Antibody variants against sulfur reduction protein DsrE

The antibody in this series covers a patch of sulfur reduction protein DsrE made of a helix and its neighbouring strands and loops, where hydrophobic side chains lie among polar and charged ones. All structures and binding effects described here are computed, not measured.

The target sequence is: MGIVISTNDAETAWNALRLANYSIAENDTVSIFLLGKGVELSNISNNEFDIKSELNDFIDKGGNILACGTCMRSRKMEGSKTCPISSLSDLYIMIRANEKILTF

The starting antibody Fv is: VH: QITLKESGPTLVKPTQTLTLTCSFSGFPFNNFSIGIGWIRQPPGKALEWLALIFLNNGKTHTTSLKTRLTISKDTSKNQVVLTMTNMDPVDTATYYCARTDFSKGSDDPDKEIWGQGTTVTVSS VL: ELVLTQPPSVSAAPGQKVTISCSGSSSKVEGLGFSWYQQLPGTAPKLLIYDNNKRASGIPDRFSGSKSGTSATLGITGLQTGDEADYYCGTFDLKDFQFVFGGGTELTVL

Heavy- and light-chain residues carry the prefixes H: and L:, while target residues have none. Numbering runs sequentially along each chain.

1. What do H:p.Phe32Tyr, H:p.Gly58Glu and L:p.Phe97Tyr do to the starting design? H:Phe32 sits against Ser31, Leu66, Ile93 and Met94, H:Gly58 hydrogen-bonds to Ala97 backbone to backbone, and L:Phe97 rests on Ile93 and Arg96. Predicted binding is weaker, so the start remains the working design. No reliable pose emerges, but burying a hydroxyl at H:32 may be costly.

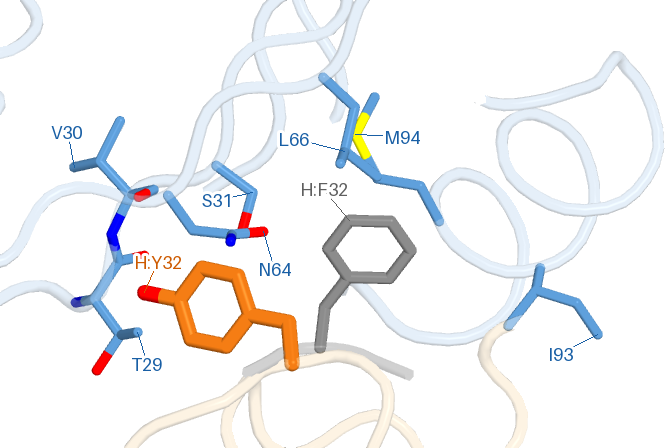
H:p.Phe32Tyr is overlaid on the earlier pose, with the old side chain gray, the new one orange and target residues, including Leu66, Ile93 and Met94, blue. The close-ups each come from a single predicted structure, whose polar contacts are dashed; the text counts only contacts that most of the models share.

2. How do H:p.Asn31Gln, H:p.Phe32Ser and H:p.Phe102Arg fare? H:Asn31 grazes Asn64, H:Phe32 covers the hydrophobic patch around Leu66, and H:Phe102 brushes Asp90. The model finds this variant less likely to bind and cannot place it reliably. Serine probably leaves much of that patch uncovered.

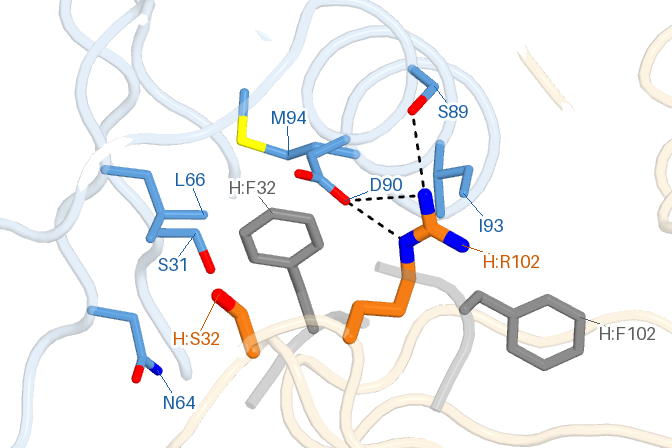
H:p.Phe32Ser and H:p.Phe102Arg appear with Leu66, Asp90, Ile93 and Met94.

3. What about H:p.Asn31Thr, H:p.Gly58Tyr and L:p.Leu94Ile? The original residues skim Asn64, bond to the Ala97 backbone and lean on Tyr92, respectively. The combination is expected to hurt. Its geometry is uncertain, though the close backbone approach at H:58 may leave little room for a ring.

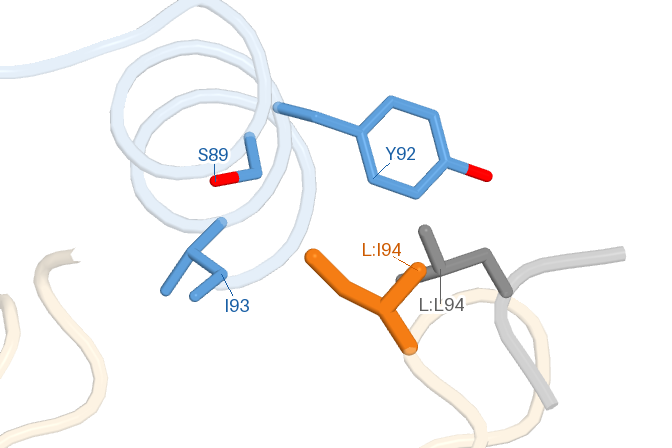
L:p.Leu94Ile is shown beside Ser89, Tyr92 and Ile93.

4. What follows from H:p.Phe54Met, H:p.Asn56Ser and L:p.Phe97Trp? H:Phe54 contacts Ile93 and Ala97, H:Asn56 touches Thr29 and hydrogen-bonds to Asn98, and L:Phe97 meets Ile93 and Arg96. These substitutions are predicted to be damaging. Reshaping both aromatic side chains may spoil the fit against the helix, but no dependable pose confirms this.

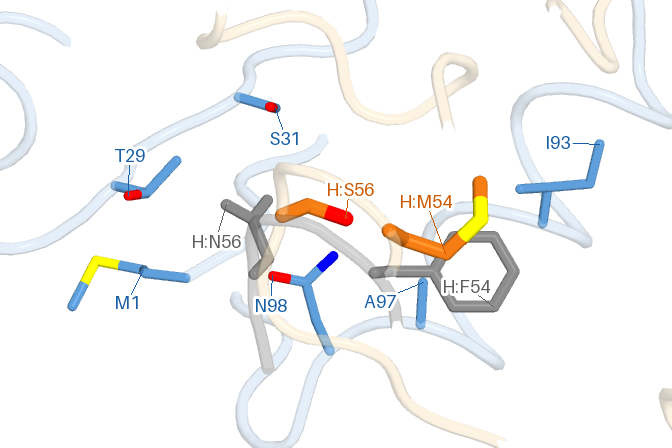
H:p.Asn56Ser and H:p.Phe54Met are drawn with Thr29, Ile93, Ala97 and Asn98.

5. How does H:p.Leu55Pro with H:p.Gly105Ser compare? H:Leu55 lies against Thr29, while H:Gly105 has no lasting contact. Predicted binding is stronger, and this becomes the working design. H:Pro55 only grazes Thr29, but H:Ser105 and the unchanged H:Ser103 now hydrogen-bond to Asp90. Hydroxyls suit a carboxylate, which may explain the gain, although proline could also help by stiffening its loop.

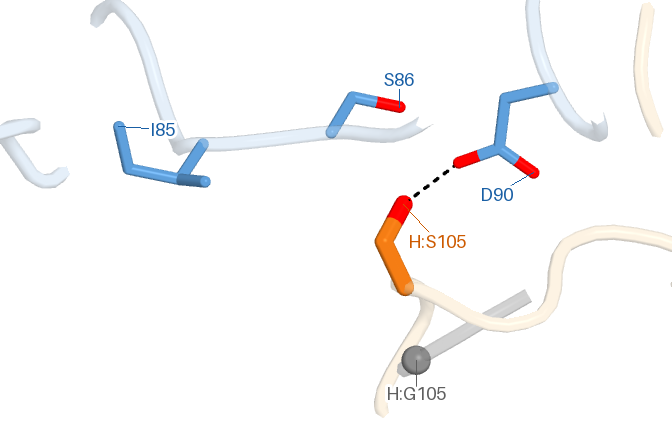
H:p.Gly105Ser appears near Ile85, Ser86 and Asp90, with the old binder overlaid on the new pose.

6. What happens with H:p.Phe32Lys and H:p.Ser105Asp? H:Phe32 occupies the hydrophobic patch, and H:Ser105 bonds to Asp90. By the model, the variant is far less likely to bind. It has no trustworthy pose, but a charge among hydrophobic residues and an acid facing Asp90 are both plausible penalties.

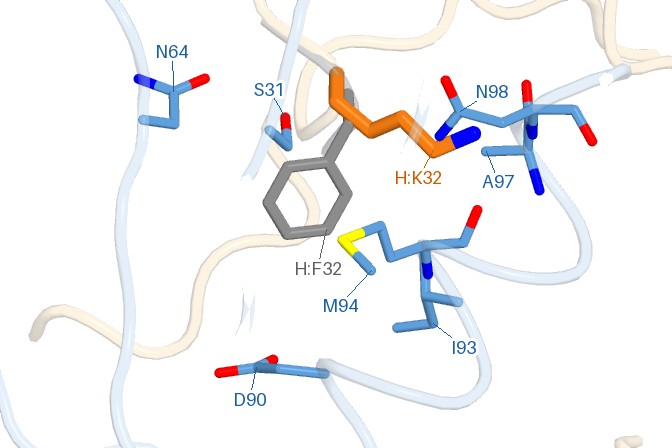
H:p.Phe32Lys is overlaid on the earlier pose near Asp90, Ile93 and Met94.

7. Do H:p.Asn30Arg and L:p.Phe97Tyr change the picture? H:Asn30 lightly touches Thr29 and Asn64, and L:Phe97 rests on Arg96. Predicted binding is much weaker, with no settled pose to explain why. Tyrosine at L:97 also features in variant 1, but is never tested alone.

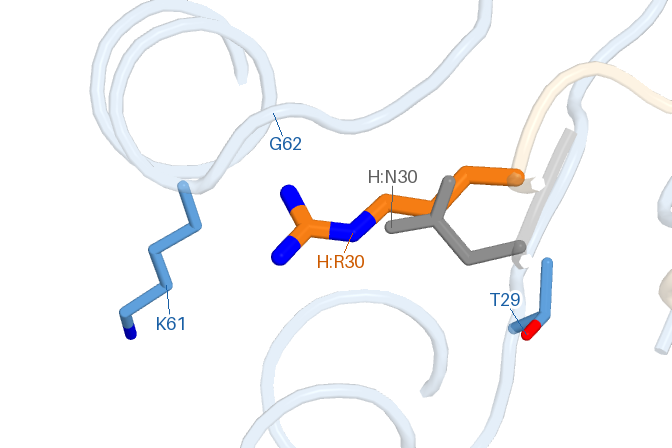
H:p.Asn30Arg is shown with Thr29, Lys61 and Gly62.

8. What is the effect of H:p.Phe54Val with H:p.Asn56Trp? H:Phe54 covers Ala97, while H:Asn56 touches Thr29 and bonds to Asn98 and the Glu99 backbone. The pair is expected to hurt badly. The complex is not reliably modelled; valine may fall short of Ala97, and tryptophan may crowd the backbone pairing.

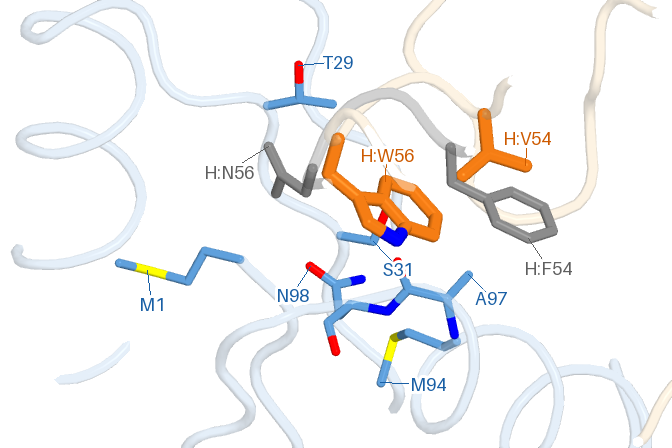
H:p.Asn56Trp and H:p.Phe54Val appear with Thr29, Ala97 and Asn98.

9. Where do H:p.Gly58Gln and H:p.Ser103Arg lead? H:Gly58 pairs with the Ala97 backbone, and H:Ser103 bonds to Asp90. The result is weaker predicted binding and an uncertain pose. Arginine could in principle pair with Asp90, but both sites may need small residues.

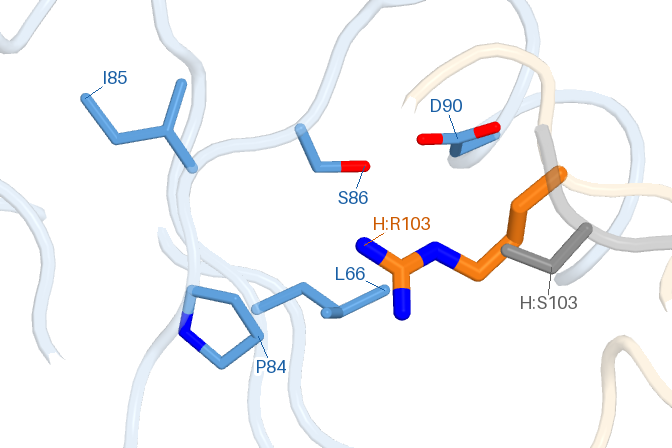
H:p.Ser103Arg is drawn with Leu66, Ser86 and Asp90.

10. How do H:p.Phe29Tyr, H:p.Phe32Met and H:p.Ser105Asp perform? H:Phe29 brushes Thr29, H:Phe32 covers the hydrophobic patch, and H:Ser105 bonds to Asp90. The set is predicted to be severely damaging. No clear pose results, though repulsion from Asp90 is again a suspect, as is losing the ring at H:32.

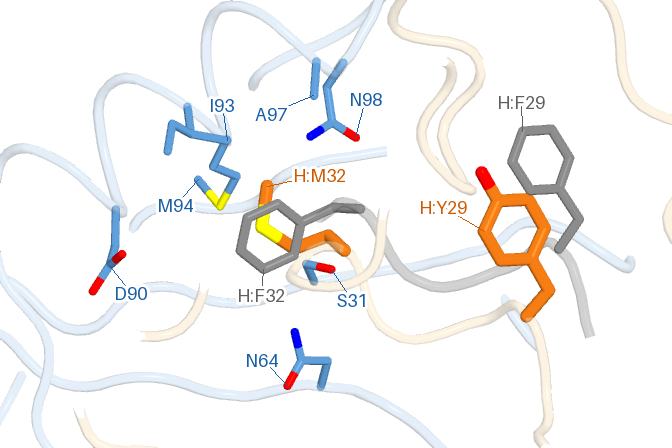
H:p.Phe32Met and H:p.Phe29Tyr are shown with Ser31, Asn64, Ile93 and Met94.

11. What comes of H:p.Asn56Gly, H:p.Lys104Pro and H:p.Ser105Ala? H:Asn56 engages Thr29, Asn98 and Glu99, while H:Ser105 and the H:Lys104 backbone bond to Asp90. Predicted binding is much stronger, and all three substitutions enter the working design. H:Gly56 keeps the backbone bond to Glu99, H:Pro104 grazes Ser89, Asp90 and Ile93, and H:Ala105 skims Ile85, Ser86 and Asp90. These lighter contacts do not explain the gain; glycine and proline may favor loop shapes that fit the target.

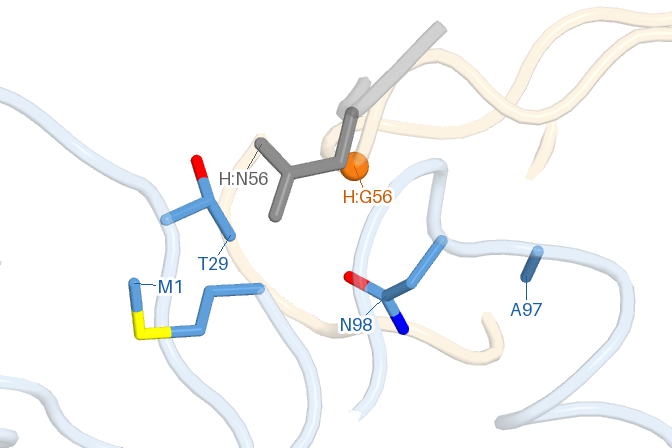
H:p.Asn56Gly appears beside Met1, Thr29, Ala97 and Asn98.

12. What do H:p.Asn57Leu and L:p.Leu32Ser bring? H:Asn57 touches and hydrogen-bonds to Glu99, and L:Leu32 lies against Ile93. The pair is predicted to be tolerated, with essentially no change, and is not carried forward. H:Leu57 still meets Glu99 without the bond, while L:Ser32 loses steady contact. Either the lost interactions matter little or the effects offset each other.

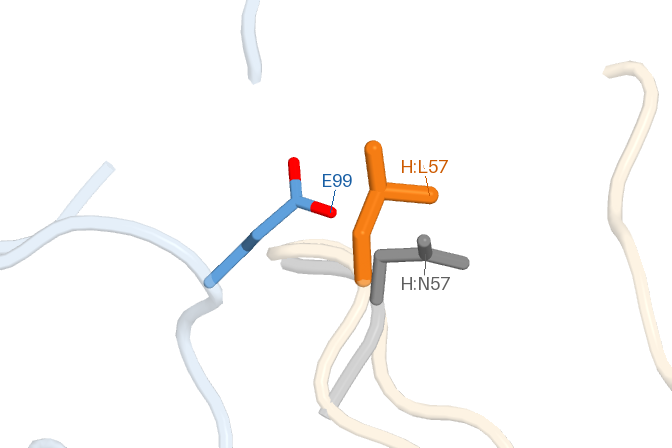
H:p.Asn57Leu is drawn next to Glu99.

13. How does the model respond to H:p.Phe32Trp and H:p.Ala105Ser? H:Phe32 now contacts Ser31, Asn64, Leu66, Asp90, Ile93 and Met94, while H:Ala105 skims Ile85, Ser86 and Asp90. The pair is predicted to be advantageous and joins the working design. H:Trp32 keeps those partners except Ser31, and H:Ser105 bonds to Asp90 through both backbone and side chain. H:Pro104 also settles against Asp90, and the H:Asn30 backbone bonds to Asn64. The broader ring and restored hydroxyl may both contribute.

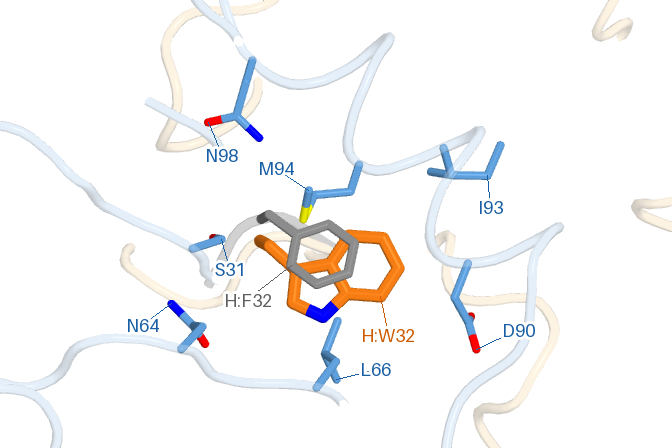
H:p.Phe32Trp is shown among Asn64, Leu66, Asp90, Ile93 and Met94.

14. What if H:p.Asn57Tyr accompanies L:p.Phe97Glu? H:Asn57 only brushes Ala97 and Glu99, and L:Phe97 rests on Arg96. Predicted binding is far weaker. H:Tyr57 lies against Glu99 and L:Glu97 forms a salt bridge with Arg96, but H:Pro55 loses a backbone bond to Thr29 and L:Leu32 leaves Ile93. The new charge pair apparently cannot make up for the missing ring and the disturbance elsewhere.

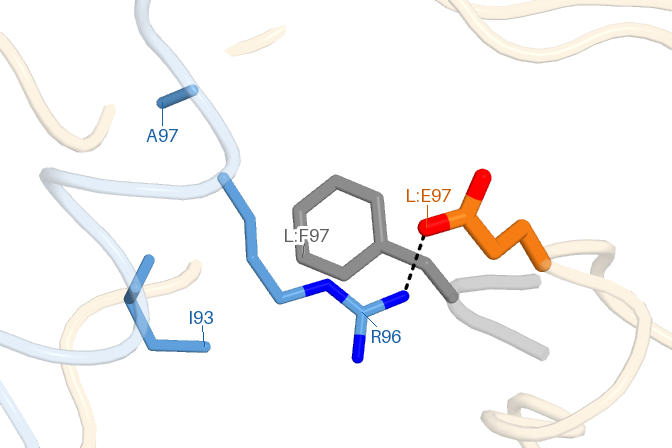
L:p.Phe97Glu appears with Ile93, Arg96 and Ala97.

15. How do H:p.Gly56Met, H:p.Asn57Lys and H:p.Ser105Arg play out? H:Gly56 pairs with the Glu99 backbone, H:Asn57 grazes Ala97 and Glu99, and H:Ser105 holds Asp90. Together they are expected to hurt greatly. H:Met56 keeps the backbone bond and reaches Thr29, Ala97 and Asn98, H:Lys57 meets Glu99, and L:Phe97 regains Ile93. However, H:Arg105 finds no stable partner, H:Ser103 releases Asp90, and H:Pro55 leaves Thr29. The longer side chains probably displace both loops.

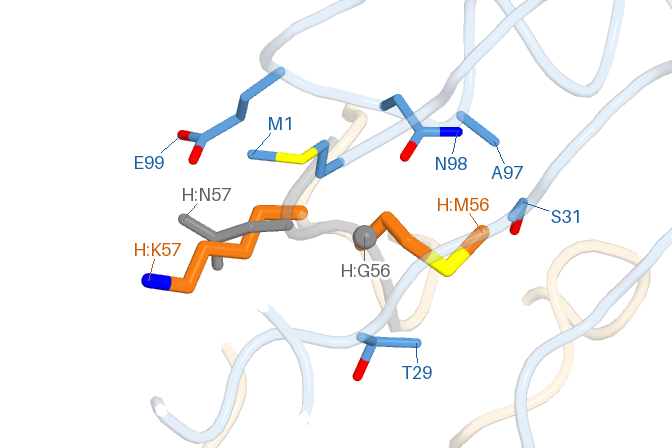
H:p.Gly56Met and H:p.Asn57Lys are drawn with Thr29, Ala97, Asn98 and Glu99.

Variant 13 is the best overall, with a confidently modelled interface and much stronger predicted binding than the start. It carries H:p.Phe32Trp, H:p.Leu55Pro, H:p.Asn56Gly, H:p.Lys104Pro and H:p.Gly105Ser.

Its sequence is: VH: QITLKESGPTLVKPTQTLTLTCSFSGFPFNNWSIGIGWIRQPPGKALEWLALIFPGNGKTHTTSLKTRLTISKDTSKNQVVLTMTNMDPVDTATYYCARTDFSPSSDDPDKEIWGQGTTVTVSS VL: ELVLTQPPSVSAAPGQKVTISCSGSSSKVEGLGFSWYQQLPGTAPKLLIYDNNKRASGIPDRFSGSKSGTSATLGITGLQTGDEADYYCGTFDLKDFQFVFGGGTELTVL

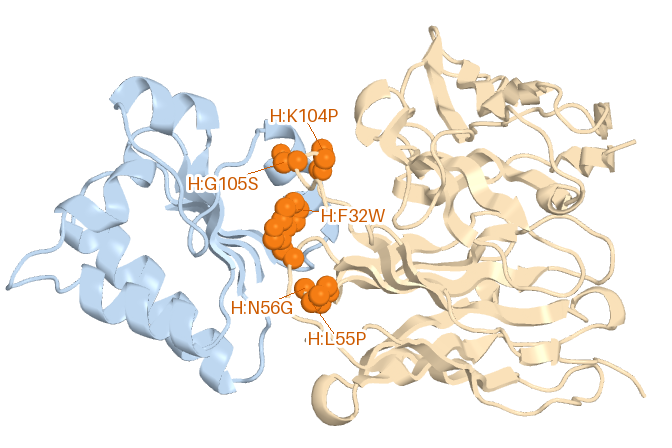
The final complex shows the target in pale blue and the binder in pale orange, with side chains that differ from the start as orange spheres.

What does DsrE want from a binder? Every variant combines substitutions, so individual preferences are inferred. The predictions favor a large hydrophobic ring, tryptophan or phenylalanine, at H:32 over Leu66, Ile93 and Met94. Around Asp90 they favor small hydrogen-bond donors, with serines at H:103 and H:105 flanking a proline, although alanine also fits at H:105. Proline at H:55 meets Thr29, and glycines at H:56 and H:58 pair with the backbones of Glu99 and Ala97. H:Phe54, L:Leu94 and L:Phe97 cover Ala97, Tyr92 and Arg96 along the helix.

The predictions argue against small, flexible or more polar replacements at H:32, charges at H:103 or H:105, bulk at H:56 or H:58, and replacing the phenylalanines at H:54 and L:97. Added contacts, even a salt bridge, appear to be a poor trade when they unsettle the loops already fitted to this surface.